Target, an Rrf2 family transcriptional regulator from Eubacteriales: MKISLKAQYAIEVMVYLAHLSNGNPIQSKVIASKIGTTENYLEQIFFKLRKADLITSVRGTKGGYLIKQPLEEITVREILMGVDEKMALVPCVGEGSTCNCKLGDICTTKKLWQKMNQSVTRHTQQVTVSQLRDAYLKMLQERYGEVEYYL

Starting minibinder: SPESVAEAIMRAFFLDRIARRLIDKADGDEEEKERARERANYFANTALVLFLFLQDNDDILFDDD

A model of the two together, with the target as the first chain:
């Protein structure tokens, strides 16, 4: 599987919202600062996450973004699907792929790629935003003291 | 376990972020730096995919039969 920068930032957005929110909306400026990118780049990501019903926006001077569902019910795979991330290691095993190579029916390496893709799919279906937030906090405490952001 | 997978995901993202910051500070042509960022991202993701695969198939490494 190949995870794009867009997909990585989408997951990080969800983790930072989960970490920073106490039921209050978080401004895109704050999230952009934590990730180290621009608000303009994140607007594409916010649009897709909102369309996927994973976050909502709140208007006004105290507005921003909130996670819409319980953290333990949002999986990594739902985030990836929400931003249209293709999860294919090679062209012939991705979602919606067809095998057009001349070795199609006798290609033994295709089975290996299918198993690897199945492992990635299975694990991303089982890992939640709640678990990612907990892992994030653990890493801050173990390696970087009490640093508020990923370096 | 889901917890160890979550840790692997966050560590891979951390390593990719470190690599990106080092590339940003390096001297060089911006086109070469963008290719370096793509390579770093690909490496981090490949390592993560192999880790997830080994969670399901760890006997490949320790087959003493």
């Amino acid at each position: 599987m190949k995870i794009s920068l867009k997909a990585q930032y989408a997951i990080e957005v969800m983790v930072y919202l989960a970490h920073l929110s106490n039921g209050n909306p978080i401004q895109s400026k704050v999230i952009a600062s934590k990730i180290g990118t621009t608000e303009n780049y994140l607007e594409q990501i916010f649009f897709k996450l909102r369309k996927a019903d994973l976050i909502t926006s709140v208007r006004g001077t105290k507005g921003g973004y909130l996670i819409k569902q319980p953290l333990e019910e949002i999986t990594v795979r739902e985030i990836l699907m929400g931003v249209d991330e293709k999860m294919a290691l090679v062209p012939c095993v991705g979602e919606g792929s067809t095998c057009n190579c001349k070795l199609g029916d006798i290609c033994t390496t295709k089975k290996l790629w299918q198993k690897m893709n199945q492992s990635v799919t299975r694990h991303t279906q089982q890992v939640t935003v709640s678990q990612l937030r907990d892992a994030y906090l653990k890493m801050l405490q173990e390696r970087y003291g009490e640093v508020e952001y990923y370096l | 376990s889901p917890e160890s997978v979550a840790e692997a995901i966050m560590r891979a993202f951390f390593l990719d972020r470190i690599a990106r910051r080092l590339i940003d500070k390096a001297d060089g042509d911006e086109e070469e730096k963008e290719r370096a960022r793509e390579r770093a991202n690909y490496f981090a993701n490949t390592a993560l995919v192999l880790f997830l695969f080994l969670q399901d198939n760890d006997d490949i490494l320790f087959d003493d039969d």

The site combines the target's N-terminal loop, the helical surface around Gln8 and Glu12, and a largely helical stretch from Leu112 to Arg143. The binder meets it with two helices. All structures and binding outcomes here are computed, and none has been tested experimentally. Mutated residues are the binder's, and the partners they touch are the target's.

Step 1 makes Met10Phe and Phe53Leu in the starting design. Met10, in helix 1, packs against target Val15, Leu132 and Tyr136, and Phe53, in helix 2, against Leu112, Lys115 and Met116. The variant is predicted to bind worse, and its placement is uncertain. Either hydrophobic patch may be sensitive to side-chain shape.

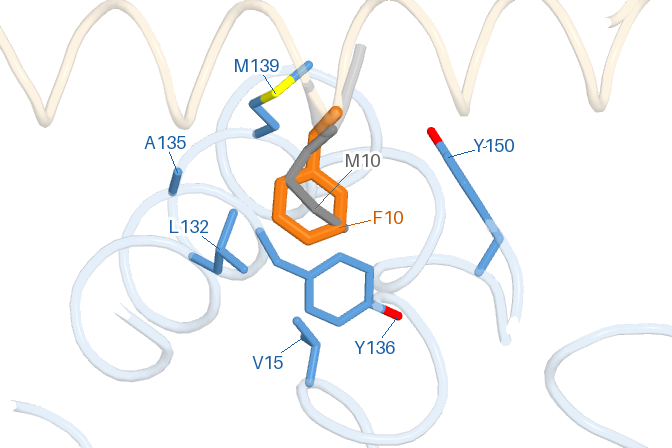
Met10Phe near target Val15, Leu132 and Tyr136, with the old side chain gray, the new one orange and target residues blue. The close-ups each come from a single predicted structure, whose polar contacts are dashed; the description keeps to bonds found in a majority of the models.

Step 2 pairs Phe13His with Leu48Thr. Phe13 lies against target Gln8, Ile11 and Glu12, while Leu48 grazes Ile3. This design is inferior by the score. His13 keeps those neighbours and hydrogen-bonds to Glu12, and Thr48 has no lasting contact. The new bond may not repay the loss of hydrophobic surface.

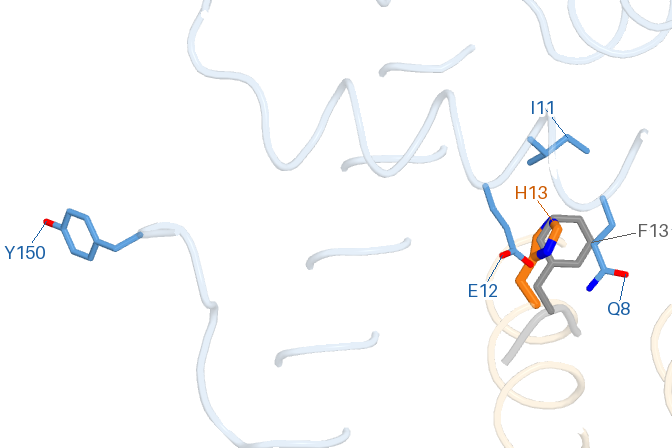
Phe13His beside target Gln8, Ile11 and Glu12.

Step 3 tries Arg11Asp and Leu52Ala. Arg11 touches target Met139 and forms a salt bridge with Glu142, and Leu52 rests on Val120 and His123. Predicted binding is worse. Asp11 pairs with Arg143 instead, and Ala52 keeps both partners, though a methyl group probably covers them less well.

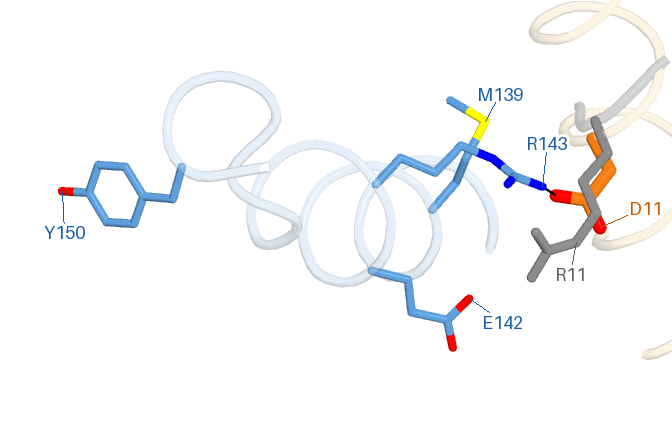
Arg11Asp with target Met139, Glu142 and Arg143.

Step 4 introduces Pro2Ser and Asn45His. Pro2 brushes target Gln126, Val127 and Gln131, and Asn45 packs on Ile3 and hydrogen-bonds to its backbone. The pair is superior by the score and becomes the running best. Ser2 bonds to Gln131. His45 keeps the backbone bond, reaches Lys2 and bonds to Gln8, as binder Asp16 and Asn41 now do too. This richer polar network may explain the gain.

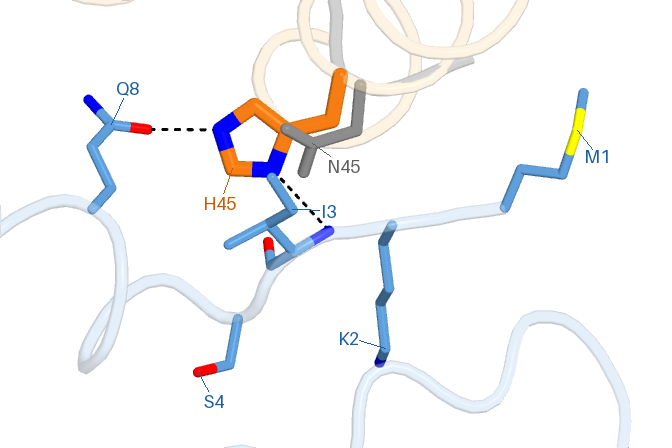
Asn45His among target Lys2, Ile3 and Gln8.

Step 5 combines Ile9Trp and Leu52Thr. Ile9 sits against target Leu132, and Leu52 against Val120 and His123. The result is predicted to bind far worse than the running best. Trp9 also reaches Ile3, Ile11 and Val76, and Thr52 keeps its partners, but binder His45 loses its bond to the Ile3 backbone. The bulky indole may displace the target's N-terminal loop.

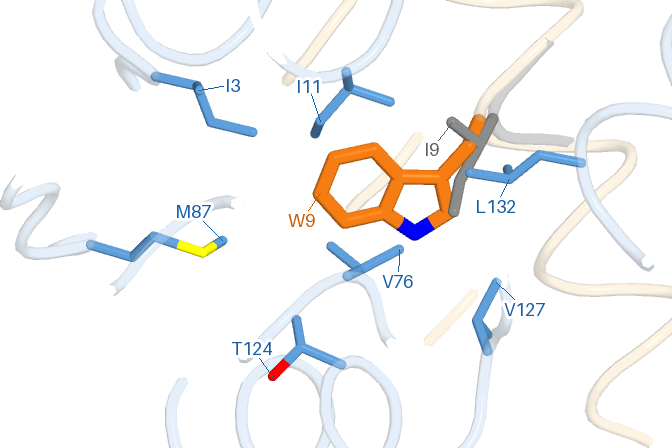
Ile9Trp with target Ile3, Ile11, Val76 and Leu132.

Step 6 makes Phe14Tyr and His45Ser. In the running best, Phe14 packs on target Met139 and Arg143, while His45 engages Lys2, Ile3 and Gln8. The score is about level, so neither is kept. Tyr14 adds a hydrogen bond to Arg143 and Ser45 retains the Ile3 backbone bond, but the binder's bonds to Gln8 disappear. Gains and losses may cancel.

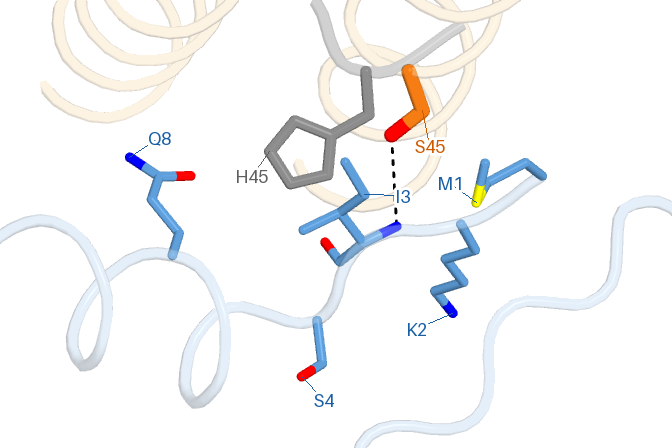
His45Ser near target Met1, Lys2, Ile3 and Gln8.

Step 7 tests Val5Ala with Arg20Leu. Val5 contacts target His123 and Val127, and Arg20 contacts Leu5. Predicted binding hardly changes, and the running best stands. Ala5 touches only His123, and Leu20 has no stable partner, suggesting that the lost contacts contribute little.

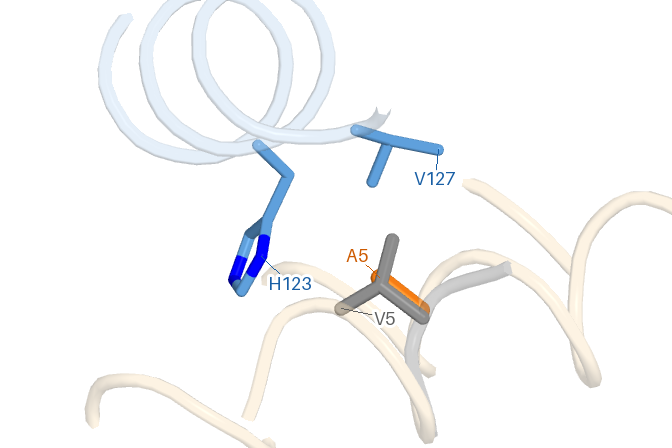
Val5Ala beside target His123 and Val127.

Step 8 brings in Val5Gln and Glu7Gln. Val5 packs on target His123 and Val127, while Glu7 lies against Ala135 and forms a salt bridge with Lys138. By the score, the variant is far inferior. Gln5 retains only His123, and Gln7 only Ala135. Since alanine also gave up Val127 without evident cost, the missing salt bridge or the polar bulk at position 5 is a likelier cause.

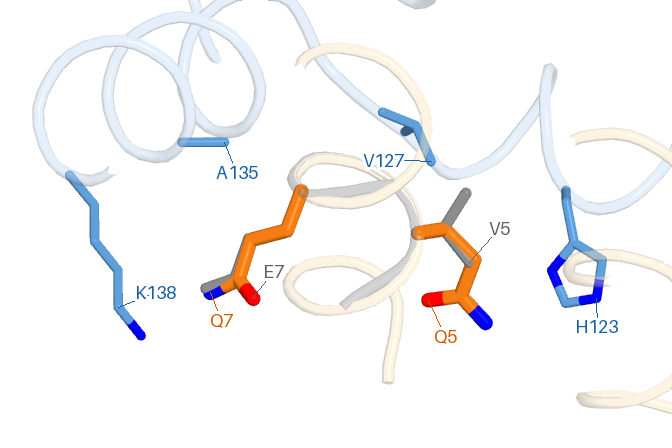
Val5Gln and Glu7Gln with target His123, Val127, Ala135 and Lys138.

Step 9 applies Phe14Gly and Phe62Tyr. Phe14 covers target Met139 and Arg143, whereas Phe62 has no persistent contact. Binding is predicted to be much worse, and no reliable pose emerges. Glycine is the likelier culprit, as it removes the ring and tends to destabilize helices.

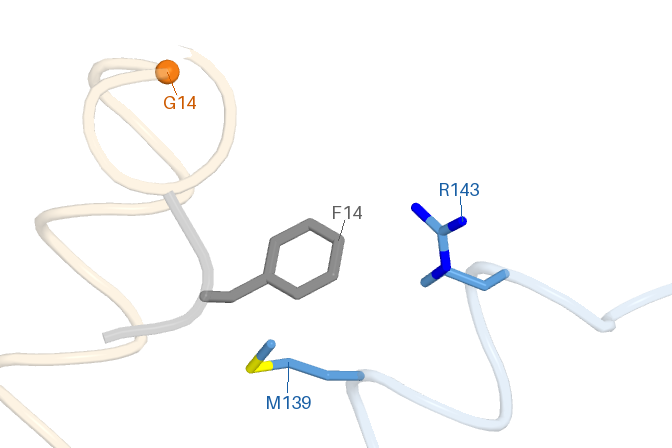
Phe14Gly laid onto the earlier design's pose, near target Met139 and Arg143.

Step 10 joins Ile9Tyr with Arg20Val. Ile9 touches target Leu132, and Arg20 touches Leu5. The design proves far inferior by the score. Tyr9 extends to Val76, Val20 makes no regular contact, and binder Asn41 loses its bond to Gln8. As with tryptophan, position 9 gains neighbours but may fit them poorly.

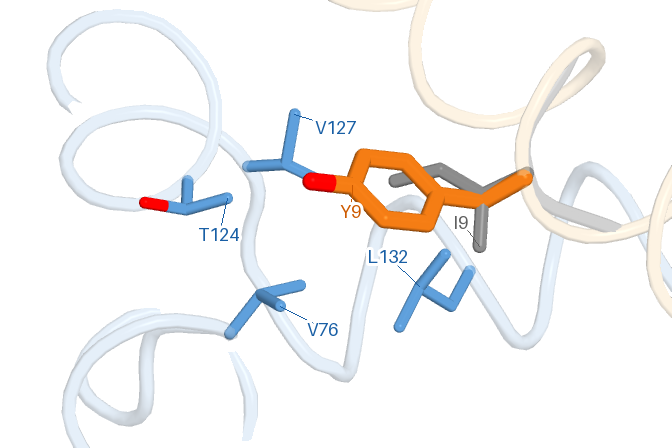
Ile9Tyr with target Val76 and Leu132.

Step 11 makes Ala6Arg and Leu52Glu. Ala6 nestles against target Gln131 and Leu132, and Leu52 against Val120 and His123. The variant is predicted to bind far worse and cannot be placed with confidence. Both mutations put charge where nonpolar side chains packed, and arginine may also be too large.

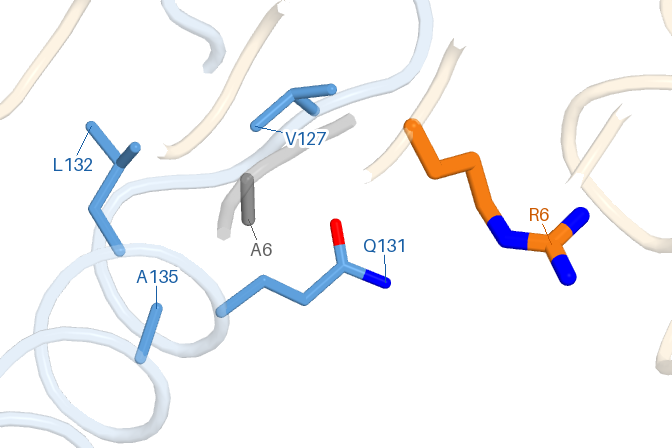
Ala6Arg laid onto the earlier design's pose, beside target Gln131 and Leu132.

Step 12 tries Arg11Met and Asn41Gln. Arg11 contacted target Met139 and Glu142 when last described, and Asn41 hydrogen-bonds to Gln8. This design is predicted to bind better and takes over as the running best. Met11 only skims Met139 and Tyr144, and Gln41 lightly touches the N-terminal residues and Gln8. Binder Phe14, however, now packs on Val147, Tyr150 and Leu151, so the benefit may be indirect.

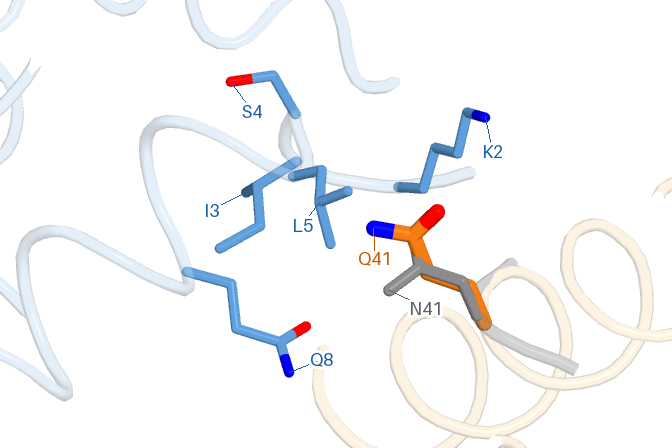
Asn41Gln alongside target Lys2, Ile3, Ser4, Leu5 and Gln8.

Step 13 pairs Ser2Glu with Ile9Leu. Ser2 bonds to target Gln131, and Ile9 packs on Leu132. The outcome is far inferior by the score. Both contacts survive and Glu2 adds Gln126, but binder Phe14 loses Val147, Tyr150 and Leu151. The local contacts do not explain so large a drop.

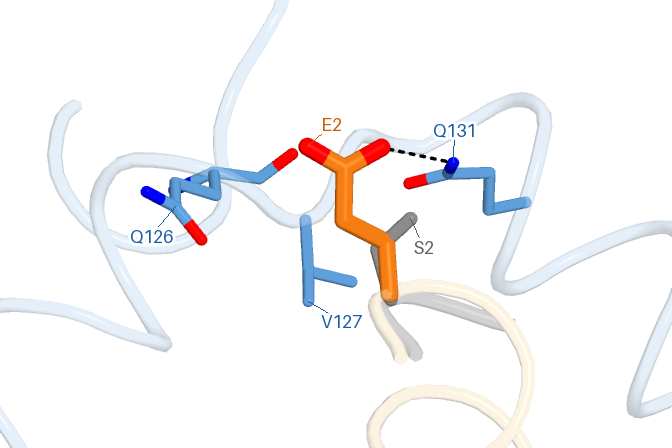
Ser2Glu near target Gln126 and Gln131.

Step 14 introduces Glu7Tyr and His45Phe. Glu7 touches target Ala135 and pairs with Lys138, while His45 bonds to Gln8 and the Ile3 backbone. The prediction is for worse binding. Tyr7 packs on Ala135, Lys138 and Met139 and bonds to Glu142, and Phe45 packs on Met1, Ile3 and Gln8. The added packing may not make up for the lost salt bridge and position 45's hydrogen bonds.

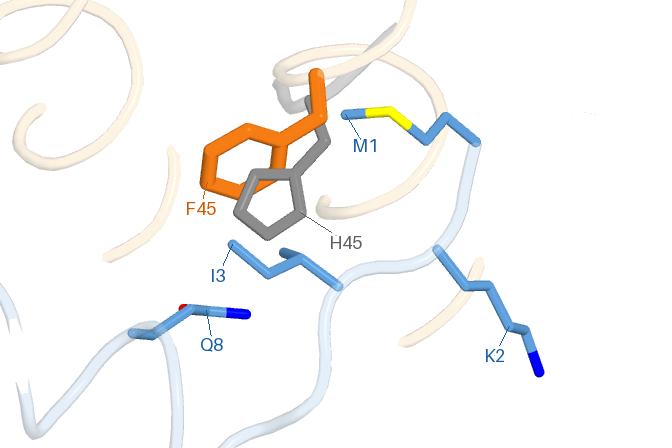
His45Phe with target Met1, Ile3 and Gln8.

Step 15 makes Arg17Asp alone. Arg17, in helix 1, forms a salt bridge with target Glu12 and hydrogen-bonds to Tyr16. The mutant is inferior by the score. Asp17 merely grazes Ile35, and binder Phe14, Ile18 and Arg21 lose their packing on Tyr150. A short, acidic side chain cannot replace the bridge and may be repelled by Glu12.

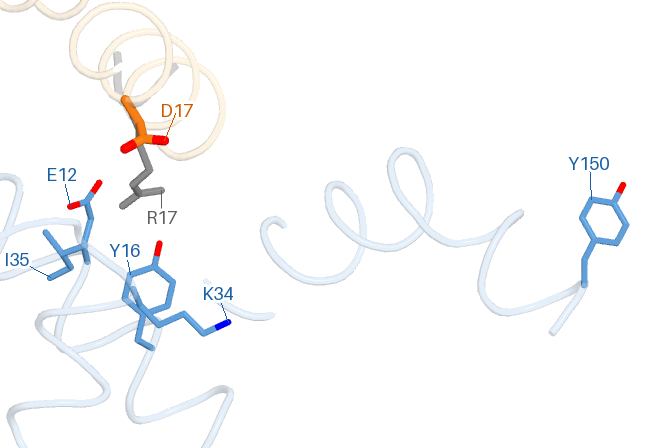
Arg17Asp near target Glu12, Tyr16 and Ile35.

Step 16 combines Phe14Trp and Arg17Tyr. Phe14 lies against target Met139, Val147, Tyr150 and Leu151, and Arg17 engages Glu12 and Tyr16. Again the design is predicted to bind worse. Trp14 packs on Met139, Arg143 and Tyr149, and Tyr17 on Tyr149. Losing the Glu12 bridge is a plausible cause shared with step 15.

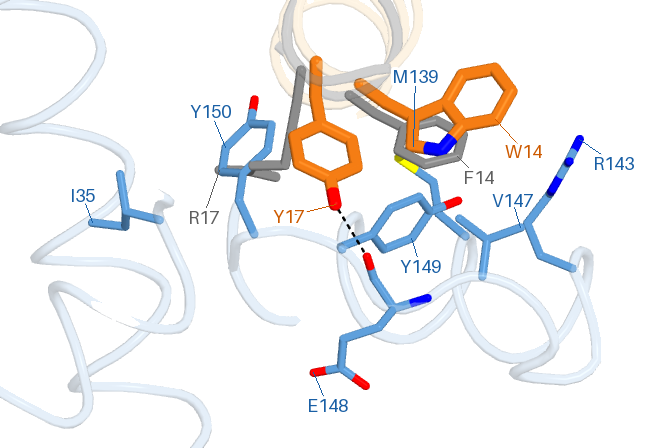
Phe14Trp and Arg17Tyr with target Met139, Arg143 and Tyr149.

Step 17 tests Arg20Lys and Leu52Phe. Arg20 now only brushes target Leu5 and Tyr9, while Leu52 rests on Val120 and His123. The variant is comparable by the score and is not carried forward. Lys20 stays peripheral. Phe52 keeps both partners, adds Ser119 and bonds to His123 through its backbone, so there seems to be room for a larger hydrophobic group.

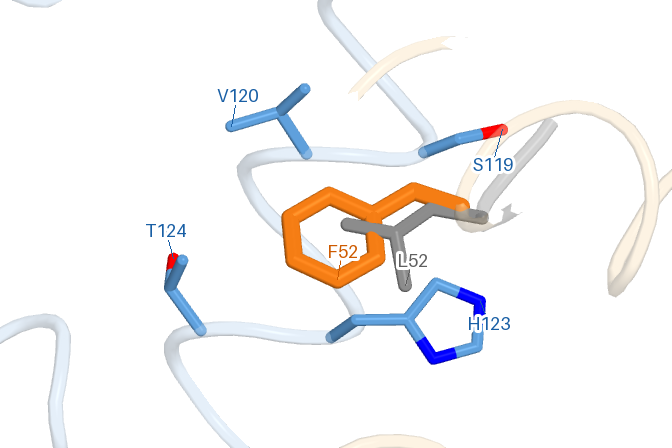
Leu52Phe against target Ser119, Val120 and His123.

Step 18 makes His45Ser alone. His45 packs on target Lys2 and Ile3 and bonds to Gln8 and the Ile3 backbone. The mutant is predicted to bind better and becomes the running best. Ser45 keeps the packing and the backbone bond, while binder Gln41 gains hydrogen bonds to Lys2 and the Ile3 backbone. The smaller side chain may make room for Gln41. That would fit step 6, where serine brought no net gain alongside the shorter Asn41, although Phe14Tyr clouds the comparison.

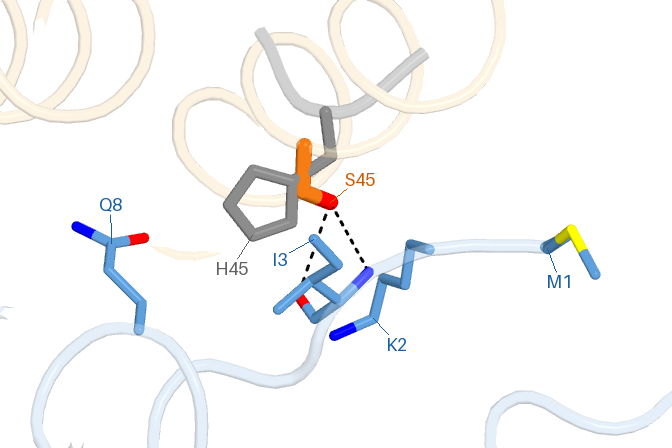
His45Ser beside target Lys2, Ile3 and Gln8.

The best design overall comes from step 18 and carries Pro2Ser, Arg11Met, Asn41Gln and Asn45Ser. It is far superior to the start by the score, and its interface is predicted with confidence.

Final sequence: SSESVAEAIMMAFFLDRIARRLIDKADGDEEEKERARERAQYFASTALVLFLFLQDNDDILFDDD

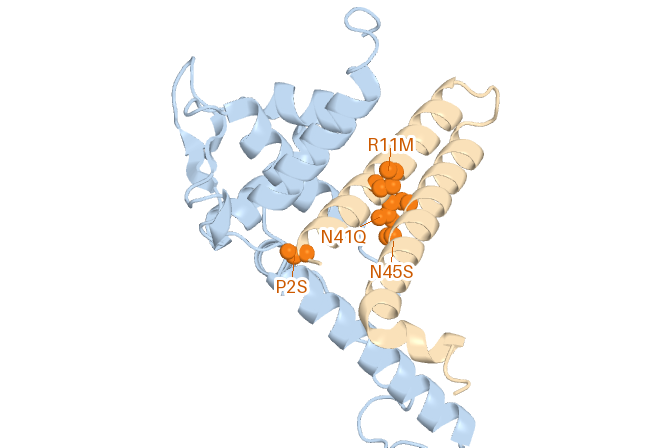
The whole final complex, with the target pale blue, the binder pale orange and side chains that differ from the start as orange spheres.

The predictions favor a hydrophobic core with polar anchors around it, though most mutations came in pairs, which leaves individual roles tentative. On binder helix 1, Ala6, Ile9 and Met10 gather around target Leu132, Phe13 covers Ile11, and an aromatic ring at position 14 covers Met139. On helix 2, Val49 and a sizeable nonpolar residue at position 52 meet target Val120, and Phe53 lies on Leu112, Lys115 and Met116.

Among polar contacts, the models favor binder Arg17 facing target Glu12, Glu7 facing Lys138, and Ser2 bonding to Gln131. Gln41 and a small hydrogen-bonding residue at position 45 hold the target's Ile3 backbone. Binder Asp56 pairs with target Arg122 but was never varied.

The predictions argue against replacing binder Ile9 or Arg17, putting charge at positions 6 or 52, shrinking position 52, placing glycine at 14, or giving up hydrogen bonding at 45. Extra contacts alone do not reliably improve predicted binding.